# Fitting a minibinder to a DUF1653 domain-containing protein

The site on this DUF1653 domain-containing protein poses a problem of mixed chemistry. Greasy side chains from a helix, several strands and the start of the chain lie among charged ones. A binder has to cover the greasy parts without shutting a charge away from both water and a partner.

The target sequence is: MNPRIVFARSAQKHSYTLADVTHAFVNATRTEVYEQGGDVIYKFTGLHHGDPLVPSIEVIMKRTPDDALVVFHVNAEQGGFWDRPVEEQLDDTNE

The starting binder, a helical design of 69 residues, is: MEIDMDEESMAYFLDLVWELRRRFKRRGSSEEDMRRYFEELAREDPAVARHLNEEMLDMAIRVVRRMLR

Backbone model:
Amino acid sequence: MNPRIVFARSAQKHSYTLADVTHAFVNATRTEVYEQGGDVIYKFTGLHHGDPLVPSIEVIMKRTPDDALVVFHVNAEQGGFWDRPVEEQLDDTNE
Amino acid sequence: MEIDMDEESMAYFLDLVWELRRRFKRRGSSEEDMRRYFEELAREDPAVARHLNEEMLDMAIRVVRRMLR
């Protein structure tokens, strides 16, 4: 294994960390996994630790063909997350 | 569930979950098969053995089984 974790610019808008993502992943309340164009996409909500005002977070991350794990989106869980297409959160128009 | 890992170990943990899911996608894959596979990975790669332990493997298997149900 040669793990490489990257937070995309879109995921850096907030102060969430790899620890927050990992905690939510282990304590996920809902998870969907897609395979798209050789990528594996994880979309999930899970428990947040350490802030009672933010009980859960929403995350989108992707395993790329070069074996990087990229966190594209992480925020306090909000309504509509499961209604939005994953493609809207993965479209990095700020090239 | 509490997570007691440094960031490097978290990276290995997330990679382990991905490997287990990828290899054992089929419904009904046993926990025993996943443990056997992990033992082979750890034997072949000292970095796996250094960063991952049985408690982390237990968590990874639980996450994978939840994903595959």

All structures and binding outcomes here come from computer prediction, and none has been measured in an experiment. Each trial edits the binder and is compared with the parent, meaning the best design up to that point.

## Trial 1: R66V

What is the net effect on binding when the parent is given R66V? The prediction is a net loss.

From the binder's fourth helix, R66 hydrogen-bonds to the backbone of target V26. Valine is short, has no side-chain donor and makes no steady contact. Binder V63 picks up packing on target V26, but the salt bridge from binder K25 to target E35 disappears. The lost polar contacts plausibly outweigh the gain, and R66 stays.

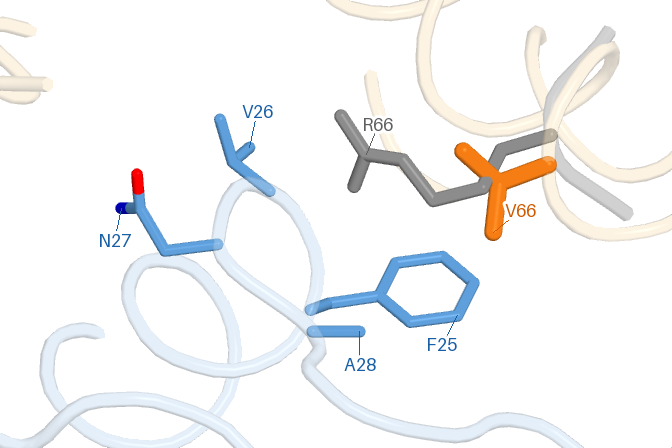
R66V beside target F25, V26, N27 and A28, with the old side chain in gray, the new one in orange and target residues in blue. Only one of the repeated predictions is pictured each time, with dashes for its possible hydrogen bonds; only those that persist from model to model count as bonds in the text.

## Trial 2: L16M

Is the L16M variant likely to gain or lose affinity? It is expected to lose affinity.

L16, in the binder's first helix, rests against target M1, whereas methionine only grazes it. The bridge from binder K25 to target E35 is also lost. A flexible, unbranched chain may offer a less firm surface than leucine does. The edit is dropped.

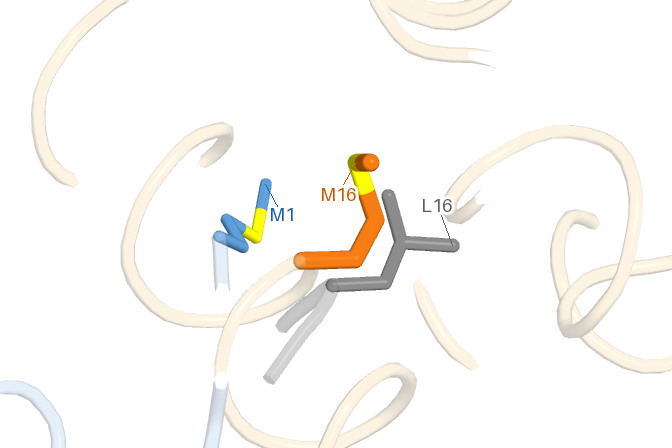
L16M next to target M1.

## Trial 3: D15V

True or false: does D15V change binding very little? True, as modelled.

First-helix D15 packs on target M1 and P3 and forms a salt bridge with target R63. Valine gives up the bridge, keeps the packing and adds target L69, while some contacts elsewhere come and go. Nonpolar contact seems to make up for the charge pair. With no clear gain, the parent keeps D15.

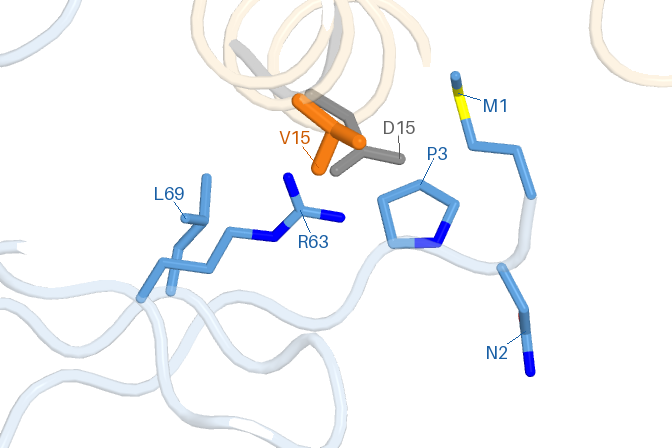
D15V among target M1, N2, P3, R63 and L69.

## Trial 4: M10L+D45N+M67F

True or false: would M10L+D45N+M67F cost the binder some binding? True, a loss is predicted.

At the first helix's position 10, leucine touches target L18, A19 and T22 just as methionine does. Loop residue N45 preserves the hydrogen bond from D45 to the backbone of target M1. In the fourth helix, M67 spans target F25, T31, V33 and Y42, but the stiffer phenylalanine misses Y42. The bridge from binder K25 to target E35 goes too. No edit can be blamed alone, and none is kept.

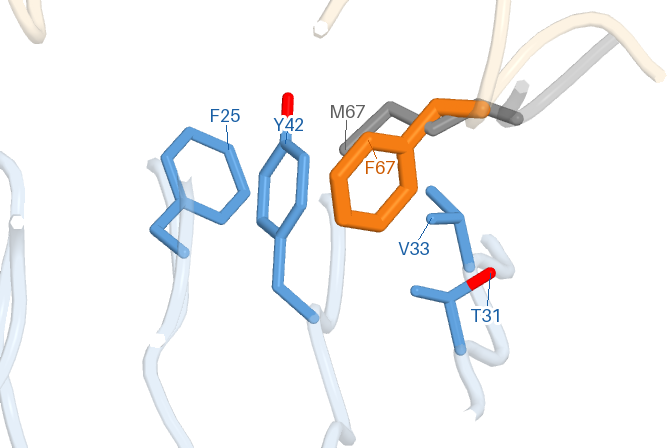
M67F with target F25, T31, V33 and Y42.

## Trial 5: V17I+R21Q+M67S

What does V17I+R21Q+M67S do to the interaction? It loosens the modelled interaction greatly.

In the first helix, I17 touches target F25 as V17 does. R21 packs on target V33 and pairs with target E35, while neutral Q21 instead packs against and hydrogen-bonds to target Y42. Small, polar S67 loses all of methionine's steady contacts. Removing a salt bridge and uncovering a greasy patch could both contribute. The parent stands.

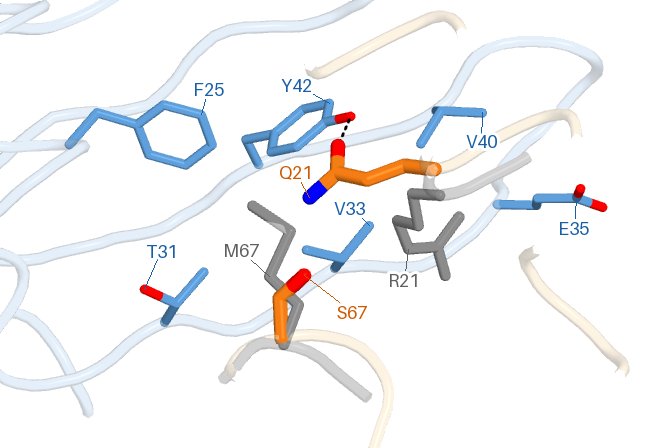
R21Q and M67S near target F25, T31, V33, E35, V40 and Y42.

## Trial 6: L14Q+D15N+M67Q

Would L14Q+D15N+M67Q make a stronger or weaker binder? The prediction is a much weaker one.

In the parent, first-helix L14 lies against target F25 and L69, D15 pairs with target R63, and M67 covers target F25 and nearby strand residues. The variant cannot be placed reliably on the target, so its contacts are unknown. Putting polar amides in place of two greasy side chains is a likely cause, though the edits are not separated. All are discarded.

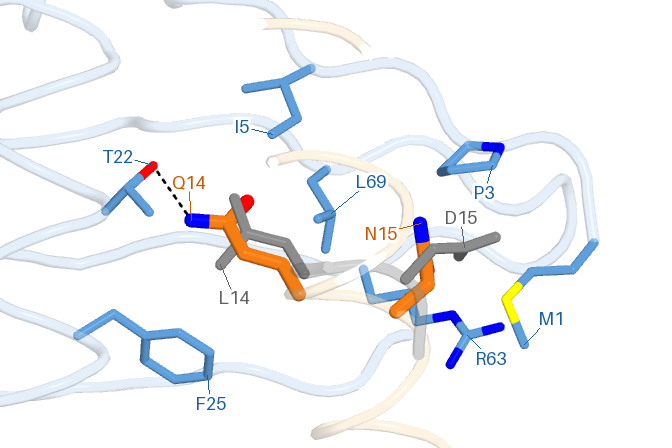
L14Q and D15N with target M1, P3, I5, T22, F25, R63 and L69.

## Trial 7: Y12F

How does Y12F affect binding overall? The computed result is a net loss.

First-helix Y12 packs on target M1 and P3. Phenylalanine lacks only the hydroxyl, yet holds no steady contact. Other contacts shift as well, with binder L16 leaving target M1 and binder W18 moving from target R63 to E35. The hydroxyl may help settle the pose, although the parent shows no hydrogen bond from it. Y12 stays.

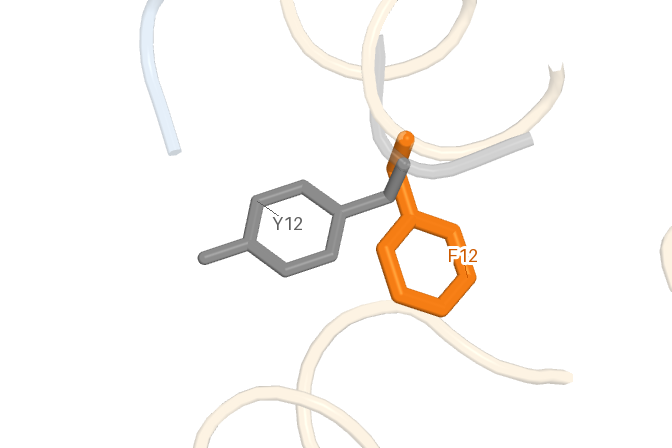
Y12F, with the old binder overlaid on the new pose and no target residue near enough to draw.

## Trial 8: M10Y

Should M10Y raise or lower affinity? It is predicted to lower it.

Tyrosine meets the same target helix residues as methionine, L18, A19 and T22, while binder L16 slips off target M1. A rigid ring may fit this surface less easily, but the contacts do little to explain the loss. The edit is dropped.

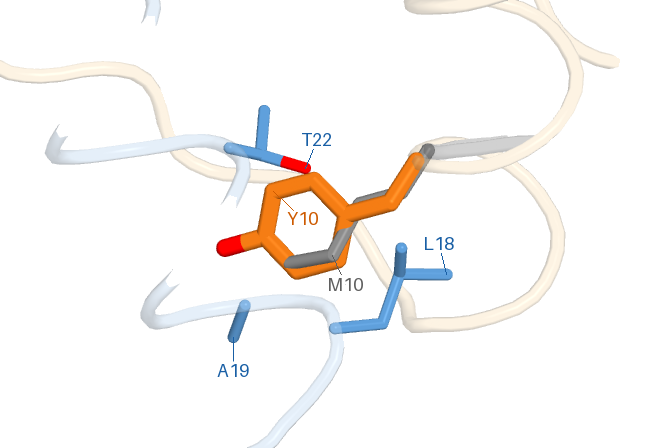
M10Y against target L18, A19 and T22.

## Trial 9: M10K

True or false: does M10K leave binding almost unchanged? False; predicted binding improves.

Lysine also packs on target L18, A19 and T22, with no salt bridge. Its flexible hydrocarbon stem may do methionine's job while its charged tip stays in water. Elsewhere, binder F13 gains target F25, binder W18 gains target L69 and binder R66 gains target T31. Other contacts fade, including binder A11 on target I5, so the cause is uncertain. M10K joins the parent.

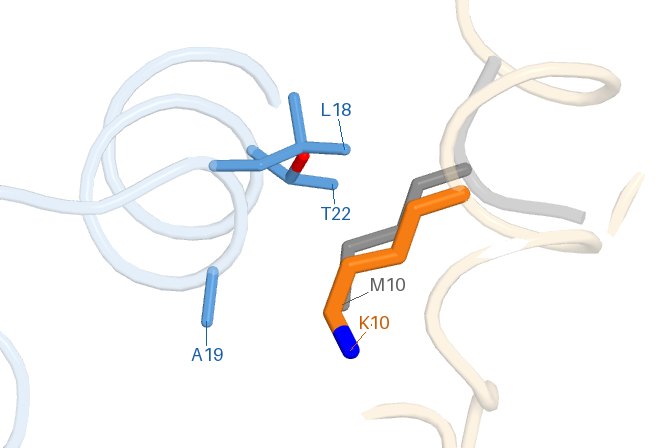
M10K against target L18, A19 and T22.

## Trial 10: A11R+D15E

True or false: would A11R+D15E sacrifice some binding? False; the design is predicted to gain binding.

In this parent, first-helix A11 touches only target P3. The much longer arginine also reaches target I5 and L18. E15 keeps aspartate's packing on target M1 and P3 and its bridge to target R63. The wider reach at position 11 is the visible difference, but neither edit is tested alone. Both are carried forward.

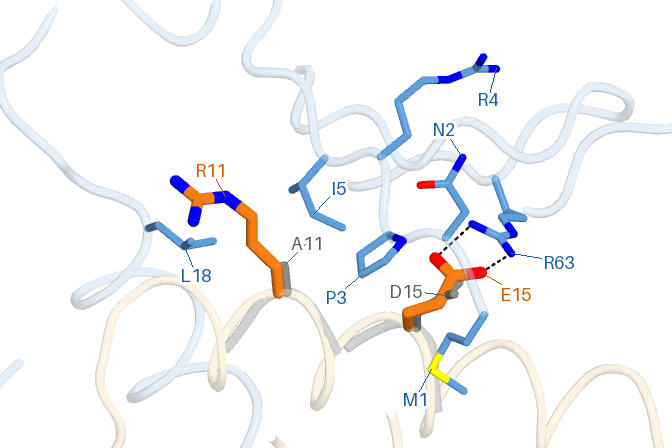
D15E and A11R with target M1, N2, P3, R4, I5, L18 and R63.

## Trial 11: W18F+M59L

What happens to the interaction with W18F+M59L? It loosens sharply in the prediction.

First-helix W18 now spreads over target V40, Y42, M61, R63 and L69. The smaller phenylalanine gains target F25 but lets go of V40 and R63. In the fourth helix, L59 packs on target V26 as M59 does. Binder E15 also comes close to target D67, where like charges could repel. Neither edit is kept.

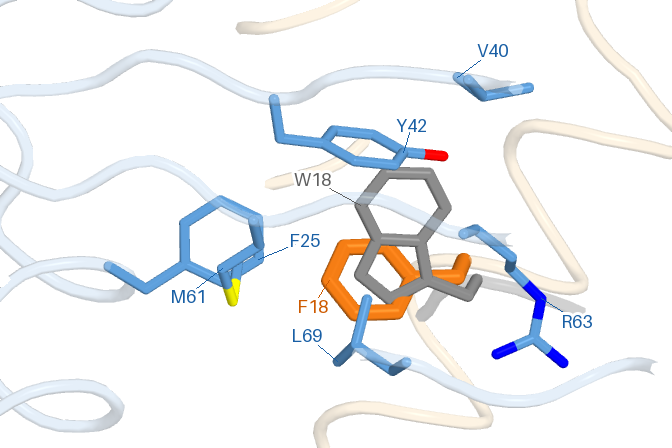
W18F among target F25, V40, Y42, M61, R63 and L69.

## Trial 12: W18F

Is a binder with W18F alone stronger or weaker than the parent? It is computed to be much weaker.

Again the ring trades target V40 and R63 for F25. Binder F13 loses target F25, and binder R66 loses target T31. W18F is therefore enough for a large drop without M59L, perhaps because the smaller ring covers the strands less fully in this setting. The parent is unchanged.

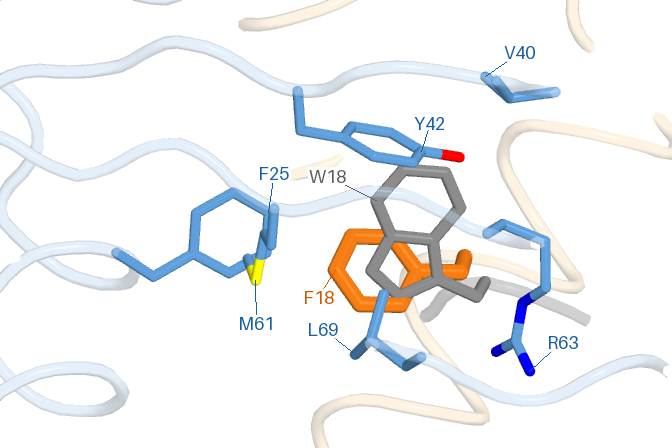
W18F as a single edit, with target F25, V40, Y42, M61, R63 and L69.

## Trial 13: E15V+L16F+W18F

What is the net effect of E15V+L16F+W18F on binding? The prediction is a net gain.

V15 keeps the packing on target M1 and P3 but gives up the bridge to target R63, which now pairs with binder E19. F16 takes leucine's place against target M1. This time F18 retains all of tryptophan's partners, including target V40 and R63, and adds F25. Binder R21 gains target V40, and binder M67 gains target V33.

The same ring that is costly alone thus fits within this combination. Its new neighbours may let the helix seat differently, though their separate roles are unknown. All three edits enter the parent.

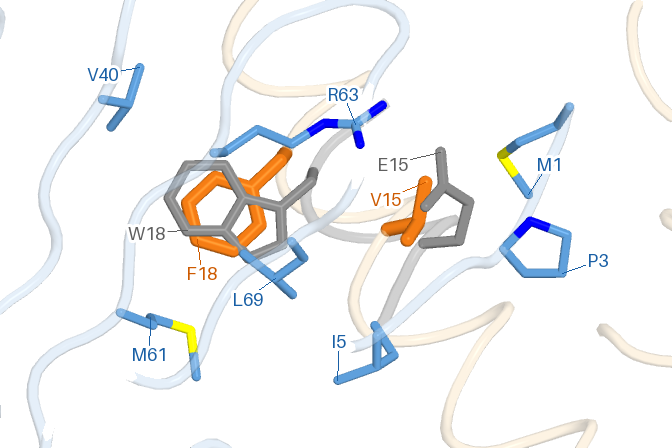
W18F and E15V with target M1, P3, I5, V40, M61, R63 and L69.

## Trial 14: L52M

Is L52M likely to gain or lose affinity? Probably neither; predicted affinity holds.

L52 sits in a binder loop and only brushes target M1, and methionine makes no steady contact. There seems to be little at stake in this exchange of greasy side chains at the margin. The parent keeps L52.

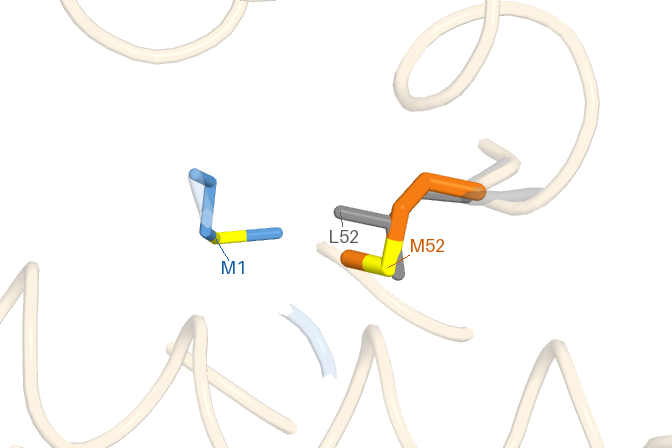
L52M near target M1.

## Trial 15: R11V

True or false: does R11V make little difference to binding? False; modelled binding deteriorates.

Valine keeps target P3 and I5 and adds R4, but no longer reaches target L18 as arginine does. Binder Y12 loses target M1, binder L14 shifts from target I5 to L69, and binder E19 approaches the like-charged target D67. Shorter reach and a disturbed fit may both matter. R11 stays.

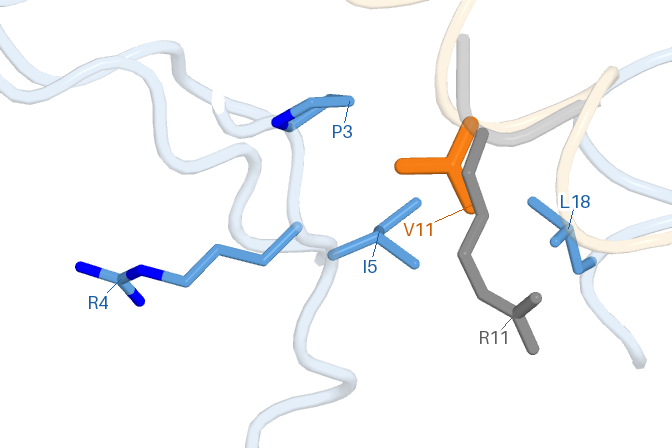
R11V with target P3, R4, I5 and L18.

## Trial 16: M1Q+R11L+R69Q

True or false: would M1Q+R11L+R69Q cost binding? True, and the predicted loss is large.

At the binder's first position, glutamine keeps the backbone hydrogen bond to target N27 but loses methionine's packing on target V26. L11 touches target P3, R4, I5 and L18, so reaching L18 does not by itself secure a good result. The binder's last residue has no steady contact as either arginine or glutamine. Binder F13 also loses target F25, and binder F16 loses target M1. The blame cannot be divided, and the edits are dropped.

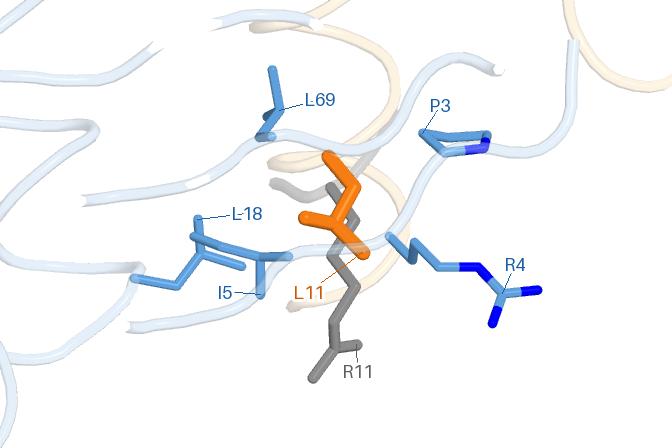
R11L with target P3, R4, I5, L18 and L69.

## The best design

The design from trial 13 is the best overall. It differs from the start by M10K+A11R+D15V+L16F+W18F, is predicted to bind far better, and has a confidently modelled interface.

Its sequence is: MEIDMDEESKRYFLVFVFELRRRFKRRGSSEEDMRRYFEELAREDPAVARHLNEEMLDMAIRVVRRMLR

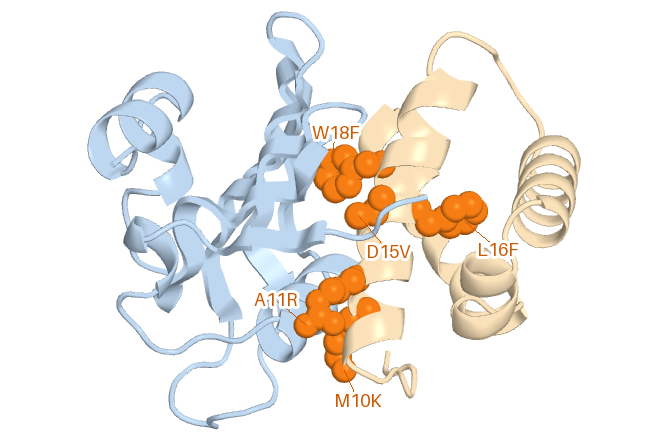
The final complex, with the target in pale blue, the binder in pale orange and side chains that differ from the start as orange spheres.

## What this target wants

The predictions favor a largely nonpolar face on the binder's first helix. Binder F13, L14, V17 and F18 gather around target F25, while binder Y12, V15 and F16 cover the start of the target chain. Position 18 suits an aromatic ring broad enough in its placement to cover target V40 through to R63 and L69. Phenylalanine achieves that only alongside V15 and F16 among the variants tried.

Long, flexible, positively charged side chains are favored at binder positions 10 and 11, where they pack without forming salt bridges. The charge pairs lie further along, with binder E19 meeting target R63 and binder R21 and K25 meeting target E35. Outside this helix, the best design keeps R66 against target A28 and T31, greasy M67 on target V33 and Y42, and D45 bonded to the backbone of target M1.

The predictions argue against tyrosine at binder position 10, valine at 11 or 66, phenylalanine at 12 and methionine at 16. Polar replacements for binder M1, L14 and M67 also look risky, though they appear only in combinations. Above all, judge each side chain together with its neighbours, since an edit that lowers predicted binding alone can belong to a combination that raises it.